Mutating a minibinder against a bacterial pyrophosphokinase

The target is 2-amino-4-hydroxy-6-hydroxymethyldihydropteridine pyrophosphokinase from Gammaproteobacteria.

Target sequence: MSDRPTTVYVGLGSNRLNPVRQMSHALTALGQLPRTRLRAVSAYYVSAPVGCRAQAPFVNAVAALETALRPMTLLRALQRIERQQGRRRGRKRWGPRPLDLDLLLYAGQRIRTVRLQVPHPRLLQRAFVLRPLCEIAPGIGVPPHRARLRARLRRMGSQPVRRLDFPE

Starting binder sequence: SQEERDDIMGYLKIILAYLKAFKDDLTDEPVRWLEVMIENGLREGGITKRAYRILMRKLKKLVKQFRAQ

This is the structural model for those sequences.
């Protein structure tokens, strides 16, 4: 049994309802998880929709948590938050979820089960994850390789991702 | 209301970031993505009808300003 908190990183994304409000609600919910403290949050970033036509832009961020929750317990908690923000009371809504939460890193652990993969398998391929992660954890090493987030971002280069700043 | 103003400001952050990304060649496609975002907000109950009208008006004005550069 361990009461020692561990640093974990969670990716947040939304392009439905009111995306900025969905992100804010998700951050509040993350900070209210048991045995968990919200340590840092990146700026919000916007990226172009992938594919075609009638899609809204995505808003993304990364949060650092200090948590005593074990990886599968944390994953289930994240999934519960996604479901709660996807479920609107009153009218029946069965459309796409307004919020995605991804467990990106759980300290330096490497987890490979049917239900959970950490580091997140597409972490190093997504500028909309890497830019906010690098903002709040610039020296972090992603297993099994060394900490090279800035070099990875330069090699990706052309994915359009922009930081949200005020005032503009 | 304050909540409504906060919602408008959040949408404007996204709009400005996108327009800056395409400032040198602002075609209709990025503008359409932003319109879809505002339309979805209204349709899905994420913003009020008043916020929708304000945001669409501001989007048109900003697009004109960016294209005039």
């Amino acid at each position: 049994m361990s009461d020692r908190p561990t640093t974990v990183y969670v990716g947040l994304g939304s392009n439905r309802l009111n995306p900025v409000r969905q992100m804010s609600h998700a951050l509040t919910a993350l900070g209210q998880l048991p045995r968990t403290r919200l340590r840092a949050v990146s700026a919000y970033y916007v990226s172009a929709p992938v594919g075609c036509r009638a899609q809204a832009p995505f808003v993304n961020a990364v949060a650092a948590l200090e948590t005593a929750l074990r990886p599968m317990t944390l994953l289930r908690a994240l999934q519960r938050i996604e479901r709660q923000q996807g479920r609107r009371r009153g009218r029946k809504r069965w459309g796409p979820r307004p919020l995605d939460l991804d467990l990106l890193l759980y300290a330096g652990q490497r987890i490979r089960t049917v239900r959970l993969q950490v580091p997140h398998p597409r972490l190093l391929q997504r500028a909309f994850v890497l830019r906010p992660l690098c903002e709040i954890a610039p020296g972090i090493g992603v297993p099994p390789h060394r900490a090279r987030l800035r070099a990875r971002l330069r090699r990706m280069g052309s994915q359009p991702v922009r930081r949200l700043d005020f005032p503009e | 209301s304050q909540e409504e103003r906060d919602d408008i400001m959040g949408y404007l952050k996204i709009i400005l970031a996108y327009l800056k990304a395409f400032k040198d060649d602002l075609t209709d496609e990025p503008v359409r993505w932003l319109e879809v975002m505002i339309e979805n907000g209204l349709r899905e109950g994420g913003i009020t009808k008043r916020a929708y009208r304000i945001l669409m008006r501001k989007l048109k004005k900003l697009v004109k300003q960016f294209r005039a550069q």

All structures and binding outcomes here come from computation, and none has been measured.

What happens when the starting binder takes A17R in its first helix and M37F in its second?

Prediction: The modelled interface deteriorates, and the binder can no longer be placed with confidence. Its Ala17 originally just grazes the target's Val46, Arg162 and Leu164, while Met37 rests on the target's Ala56 and Pro57. Either bulkier replacement might crowd its site, but there is no reliable structure to show this. The starting design remains the current lead.

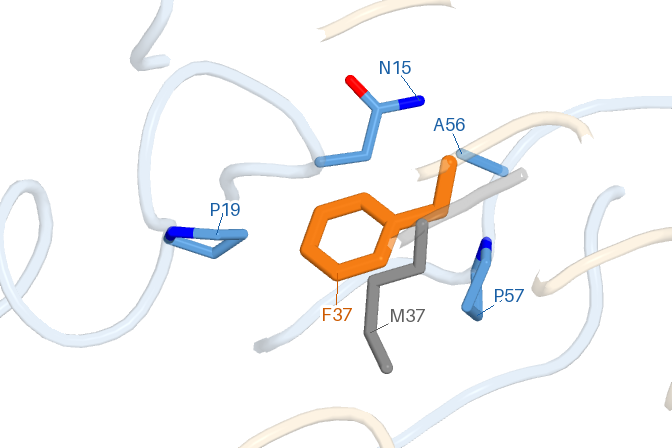
M37F near the target's Asn15, Pro19, Ala56 and Pro57, with the old side chain in gray, the new one in orange and target residues in blue. The close-ups each come from a single predicted structure, whose polar contacts are dashed; the text counts only contacts that most of the models share.

How does the binder fare with E3Q and A17L, both in the first helix?

Prediction: Again the modelled interface deteriorates, leaving no dependable binding pose. Glutamine removes the charge that lets the binder's Glu3 form a salt bridge with the target's Arg21, and leucine needs more room than Ala17. Either could matter, and neither is kept.

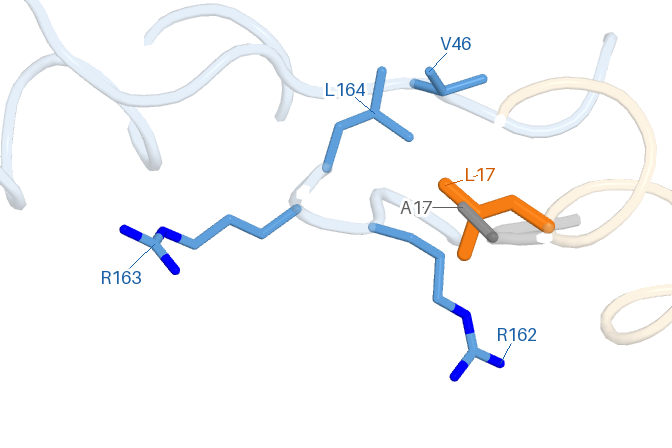
A17L with the target's Val46, Arg162, Arg163 and Leu164.

What do M9G and K20H do in the first helix?

Prediction: The modelled interface is essentially unchanged. Neither methionine nor glycine at binder position 9 makes lasting contact with the target. His20 leans on the target's Arg162, which Lys20 only brushes, but the pair brings no net benefit and the current lead stands.

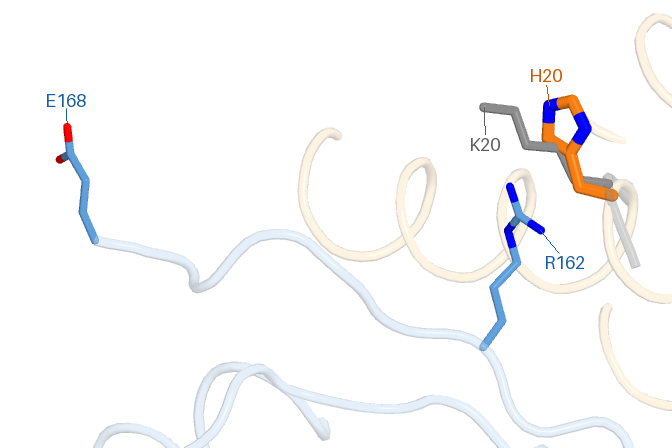
K20H beside the target's Arg162 and Glu168.

What follows from G10D and A21L, also in the first helix?

Prediction: The modelled interface improves greatly. Where the binder's Gly10 scarcely reaches the target's Val20, Asp10 sits against it and hydrogen-bonds to the target's Asn18. Leu21 extends alanine's contact with the target's Arg162 to Pro160 and Val161. A new polar anchor and broader nonpolar contact could both contribute, apparently outweighing small losses along the binder's second helix. This design becomes the current lead.

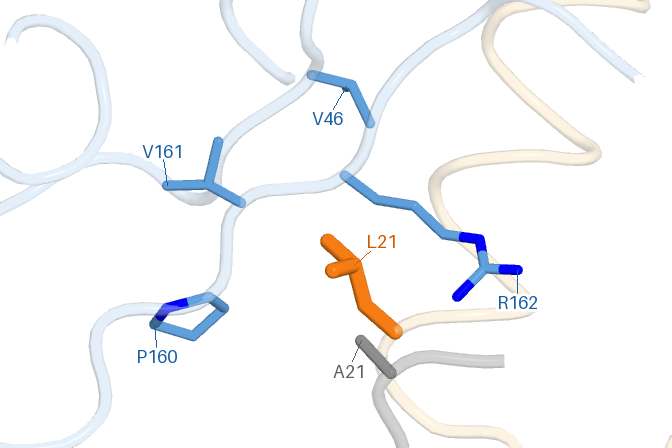
A21L among the target's Val46, Pro160, Val161 and Arg162.

What is the effect of G41K and R43E in the second helix?

Prediction: The modelled interface deteriorates sharply. The binder's Gly41 hardly meets the target's Leu17, whereas Lys41 presses against it and hydrogen-bonds to the target backbone at Asn15 and Leu17. Glu43 has no stable contact, but removes the closeness of like charges between the binder's Arg43 and the target's Lys92. These changes look helpful, so the contacts do not explain the result. Both mutations are dropped.

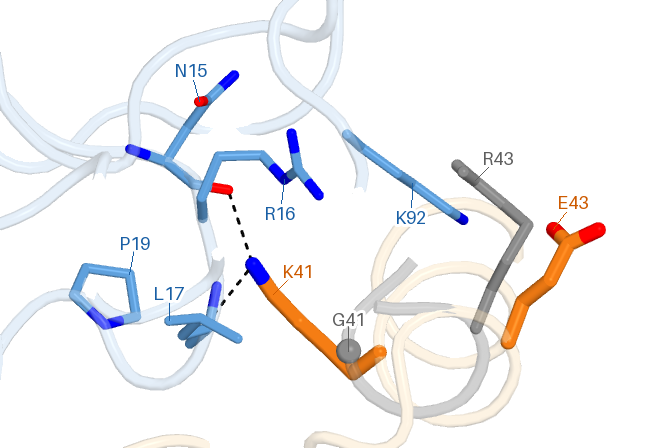
G41K and R43E with the target's Asn15, Arg16, Leu17, Pro19 and Lys92.

How does the current lead respond to K13A in the first helix and G46S in the loop after the second?

Prediction: The modelled interface improves. The binder's Ala13 retains lysine's contact with the target's Phe166 and also meets Leu164. Ser46 settles against the target's Leu17, which glycine only skims. A small nonpolar side chain may suit the first site and serine may steady the loop, though their shares cannot be separated. Both join the current lead.

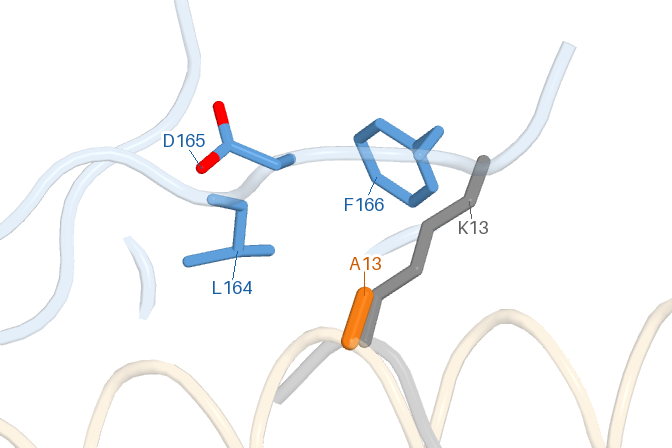
K13A next to the target's Leu164, Asp165 and Phe166.

What about the second-helix neighbours W33L and L34I?

Prediction: The modelled interface holds about level. The binder's Trp33 lies across the target's Pro49, Arg53 and Ala54, and leucine keeps the proline and alanine contacts. Binder position 34 remains at the fringe of the target's Pro57. The large aromatic ring seems dispensable, but the current lead is retained.

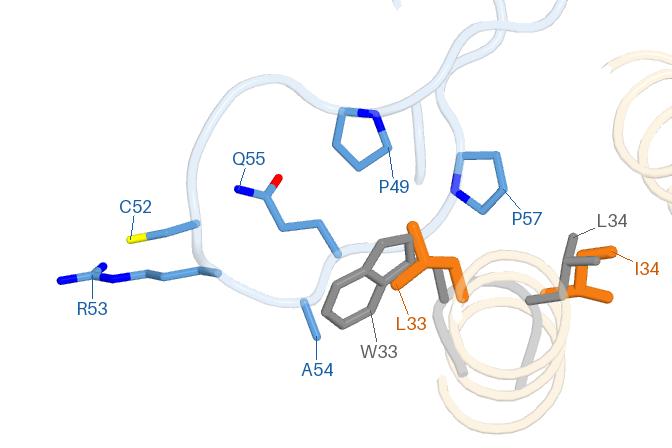
W33L and L34I with the target's Pro49, Cys52, Arg53, Ala54, Gln55 and Pro57.

What comes of D7S in the first helix together with V36L in the second?

Prediction: There is little change in the modelled interface. Serine gives up the binder's Asp7 hydrogen bond to the target's Asn18 and its salt bridge with Arg21. Leu36 reaches the target's Gln55, where valine only grazes Ala56. The loss and gain may cancel, or both may be minor. Neither mutation is carried forward.

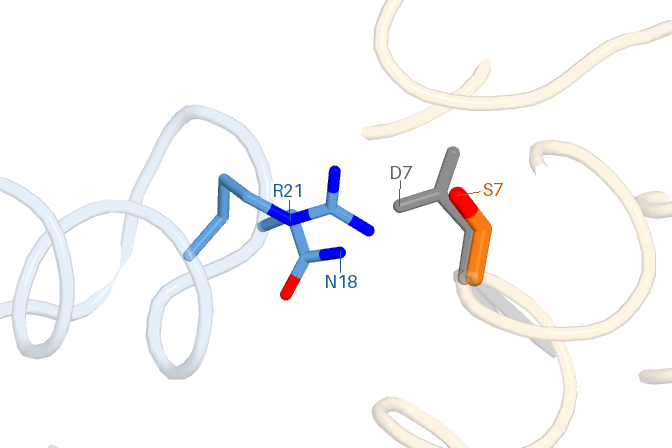
D7S near the target's Asn18 and Arg21.

What does L21F do on its own?

Prediction: The modelled interface deteriorates. In the current lead, the binder's Leu21 nestles among the target's Val46, Ser47, Pro160, Val161 and Arg162. Phenylalanine keeps these and adds Ala48, but the binder's Ala13 and Ala17 both lose the target's Leu164. The rigid ring may shift the first helix away from that patch. Leucine stays.

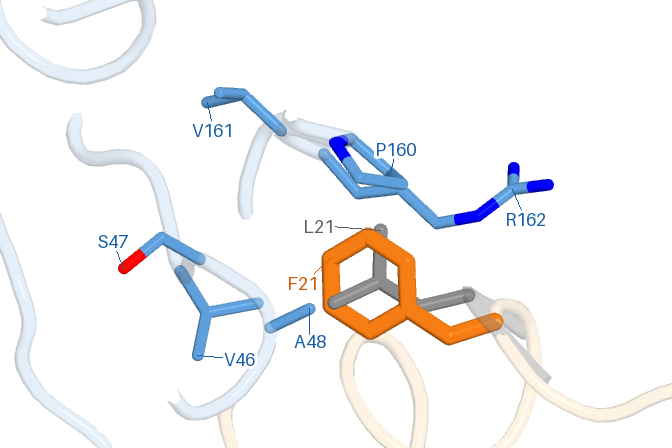
L21F among the target's Val46, Ser47, Ala48, Pro160, Val161 and Arg162.

How do D10S in the first helix and E44M in the second play out?

Prediction: A large deterioration of the modelled interface follows. The binder's Ser10 still meets the target's Val20 but loses the hydrogen bond to Asn18. Met44 still lies against the target's Leu17, but lacks glutamate's hydrogen bond to that backbone and its salt bridge with Arg16. Losing both acidic anchors on the same target loop is the likely cause, and the current lead keeps them.

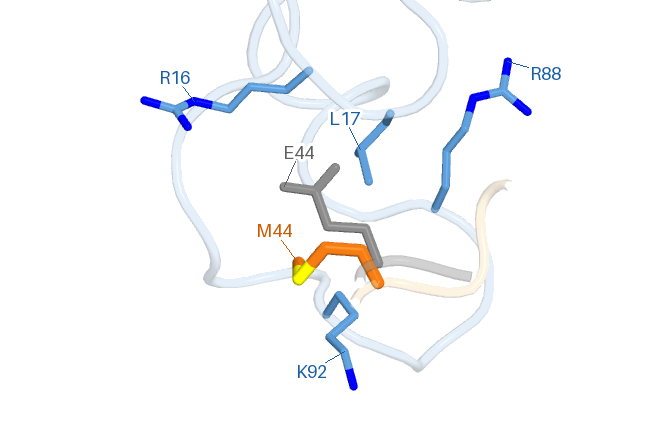
E44M with the target's Arg16, Leu17, Arg88 and Lys92.

What if the binder takes E44K and, in the adjoining loop, S46P?

Prediction: The modelled interface deteriorates. Lys44 replaces glutamate's salt bridge and hydrogen bond with a positive charge near the target's positive Arg16. Pro46 keeps serine's contact with the target's Leu17 and adds Asn18. The charge reversal is a plausible culprit, although proline also constrains the backbone. Neither is adopted.

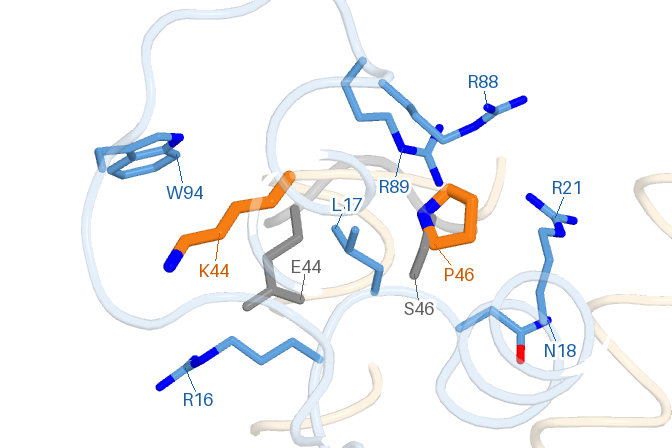
E44K and S46P with the target's Arg16, Leu17, Asn18, Arg21, Arg88, Arg89 and Trp94.

What results from combining D10S with A17L?

Prediction: The modelled interface deteriorates severely, and the binder's position becomes uncertain. The mutations remove the binder's Asp10, which bonds to the target's Asn18, and enlarge Ala17, which fits against the target's Leu164. Every design with a larger residue at 17 has lost a reliable pose, suggesting tight space, though each carries a second mutation. The current lead is unchanged.

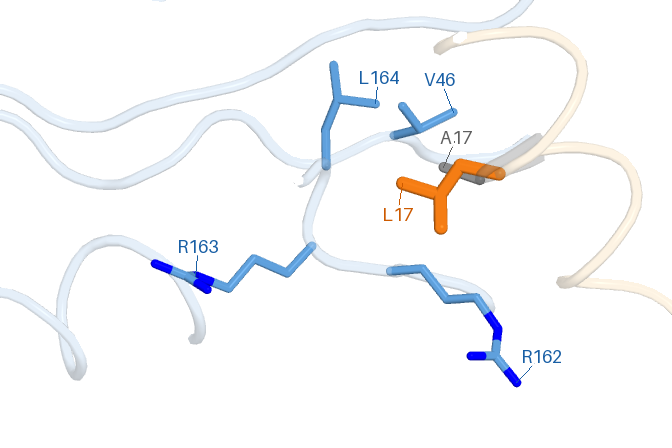
A17L shown against the target's Val46, Arg162, Arg163 and Leu164.

How does W33Q perform alone?

Prediction: The modelled interface improves. The binder's Gln33 keeps tryptophan's contact with the target's Pro49 and trades Arg53 and Ala54 for Pro57. Elsewhere, the binder's Tyr18, Phe22 and Val36 pick up the target's Ala48, Pro160 and Gln55 respectively, while Ala13 and Leu21 shed some contacts. Size alone is an unlikely explanation, since leucine here, paired with L34I, brings no gain. Glutamine's flexibility or polarity may let the binder settle better. This is the new current lead.

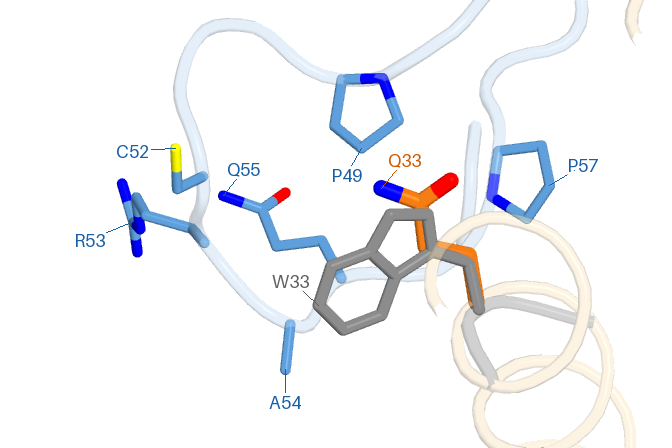
W33Q with the target's Pro49, Cys52, Arg53, Ala54, Gln55 and Pro57.

What do E29I and V36I bring to the second helix?

Prediction: The modelled interface stays much the same. The binder's Ile29 just reaches the target's Arg53, where glutamate has no lasting partner. Ile36 adds the target's Ala54 to valine's contacts with Gln55 and Ala56. This edge seems to tolerate extra nonpolar bulk without rewarding it, and the current lead stands.

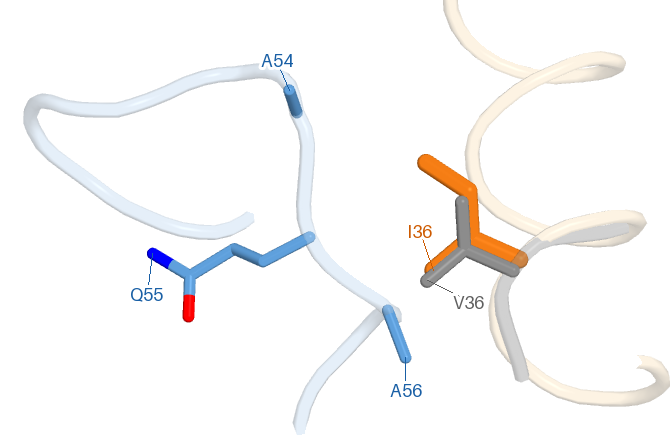
V36I beside the target's Ala54, Gln55 and Ala56.

What happens with A13Q and I14W in the first helix?

Prediction: The modelled interface deteriorates greatly. The binder's Gln13 meets the target's Phe166, as alanine does. Ile14 fits against the target's Pro19, Val20 and Val59, whereas tryptophan leaves Val20 and spreads to Asn15, Val46 and Pro57. The binder's Tyr11 also loses its hydrogen bond to the target's Leu17 backbone, and Asp10 sits less closely against the target's Asn18. The ring may pry the helix from that loop. Both mutations are discarded.

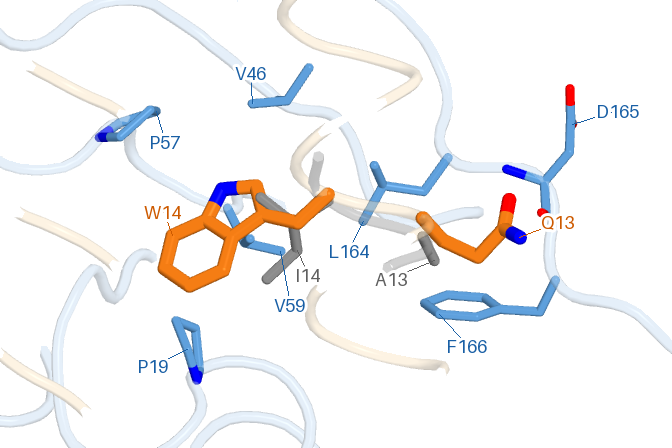
I14W and A13Q with the target's Pro19, Val46, Pro57, Val59, Leu164, Asp165 and Phe166.

And with I14Y and Y18F in the same helix?

Prediction: Here too the modelled interface deteriorates steeply. The binder's Phe18 keeps tyrosine's contacts with the target's Val46, Ala48 and Pro57 and adds Ser47. Tyr14 gains a hydrogen bond to the target's Pro57 backbone but leaves Val20, and the binder's Asp10 and Tyr11 suffer the same losses as with tryptophan. The repeated pattern points to aromatic bulk at 14, though neither design isolates it. The current lead is kept.

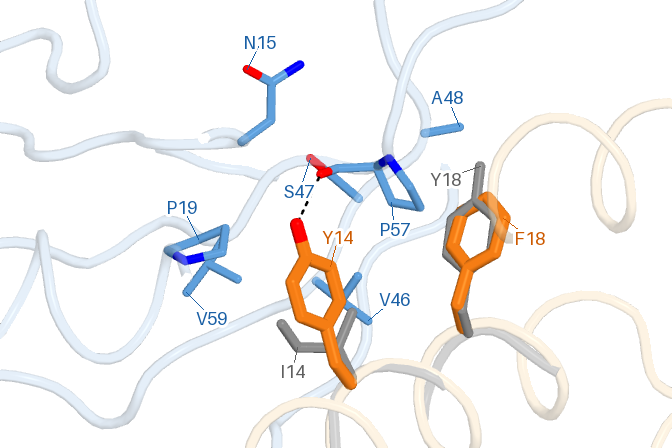
I14Y and Y18F with the target's Asn15, Pro19, Val46, Ser47, Ala48, Pro57 and Val59.

What does E3D do near the start of the first helix?

Prediction: The modelled interface is practically unaffected. In the current lead, the binder's Glu3 is only in glancing contact with the target's Arg21, and the shorter aspartate behaves likewise. Glutamate stays.

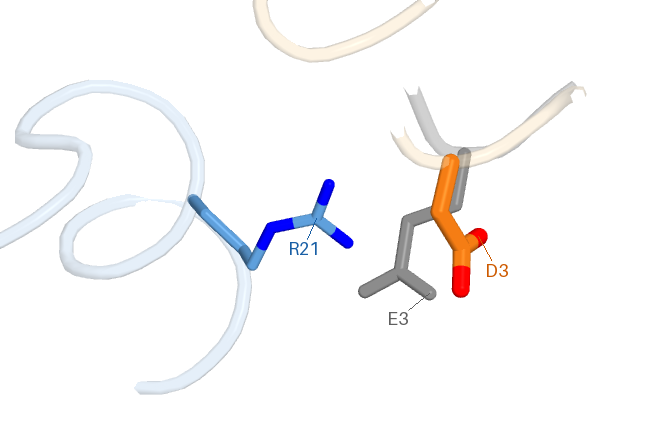
E3D near the target's Arg21.

How do E3Y and A13L work out together?

Prediction: No clear change appears in the modelled interface. The binder's Tyr3, like glutamate, scarcely meets the target's Arg21, and Leu13, like alanine, rests on the target's Phe166. Both positions seem permissive, and neither mutation is kept.

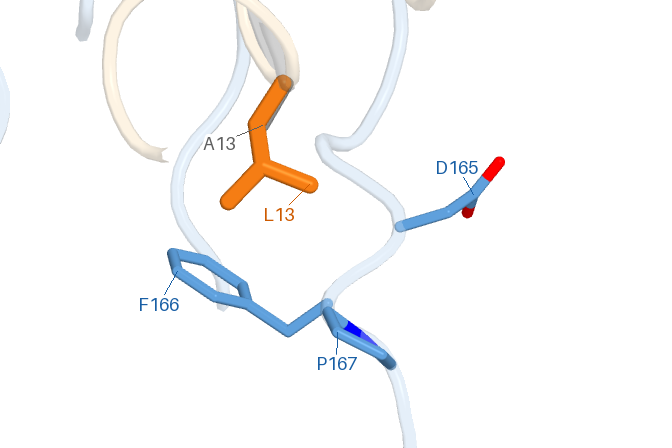
A13L beside the target's Asp165, Phe166 and Pro167.

The best design overall carries G10D, K13A, A21L, W33Q and G46S. Its modelled interface is confidently predicted and greatly improved over the start.

Final binder sequence: SQEERDDIMDYLAIILAYLKLFKDDLTDEPVRQLEVMIENGLREGSITKRAYRILMRKLKKLVKQFRAQ

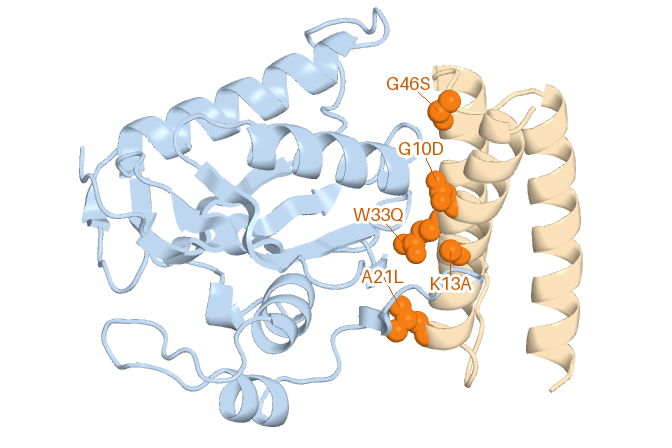
The whole final complex, with the target in pale blue, the binder in pale orange and side chains that differ from the start as orange spheres.

What does this target want from a binder?

The predictions favor polar anchors along the target's loop from Arg16 to Asn18. The binder's Asp10 hydrogen-bonds to Asn18, Tyr11 to the Leu17 backbone, and Glu44 to that backbone while pairing with Arg16. The binder's Asp7 also bonds to Asn18 and pairs with the target's Arg21, but appears more replaceable.

Alongside these, they favor well-fitted nonpolar side chains on the binder's first helix: Ile14 against the target's Pro19, Val20 and Val59, a small Ala17 against Leu164, and Leu21 against Pro160 to Arg162. The binder's Tyr18 covers the target's Val46, Ala48 and Pro57. Glutamine is preferred at binder position 33, and Ala13 and Ser46 help as a pair, while positions 3 and 36 accept several side chains.

The predictions disfavor aromatic rings at binder positions 14 and 21, anything large at 17, loss of the acids at 10 and 44, and G41K with R43E. Of these, only L21F is tested alone, so the rest are inferences from paired mutations. Extra contacts do not ensure a better modelled interface, particularly when a bulkier side chain costs its neighbours theirs.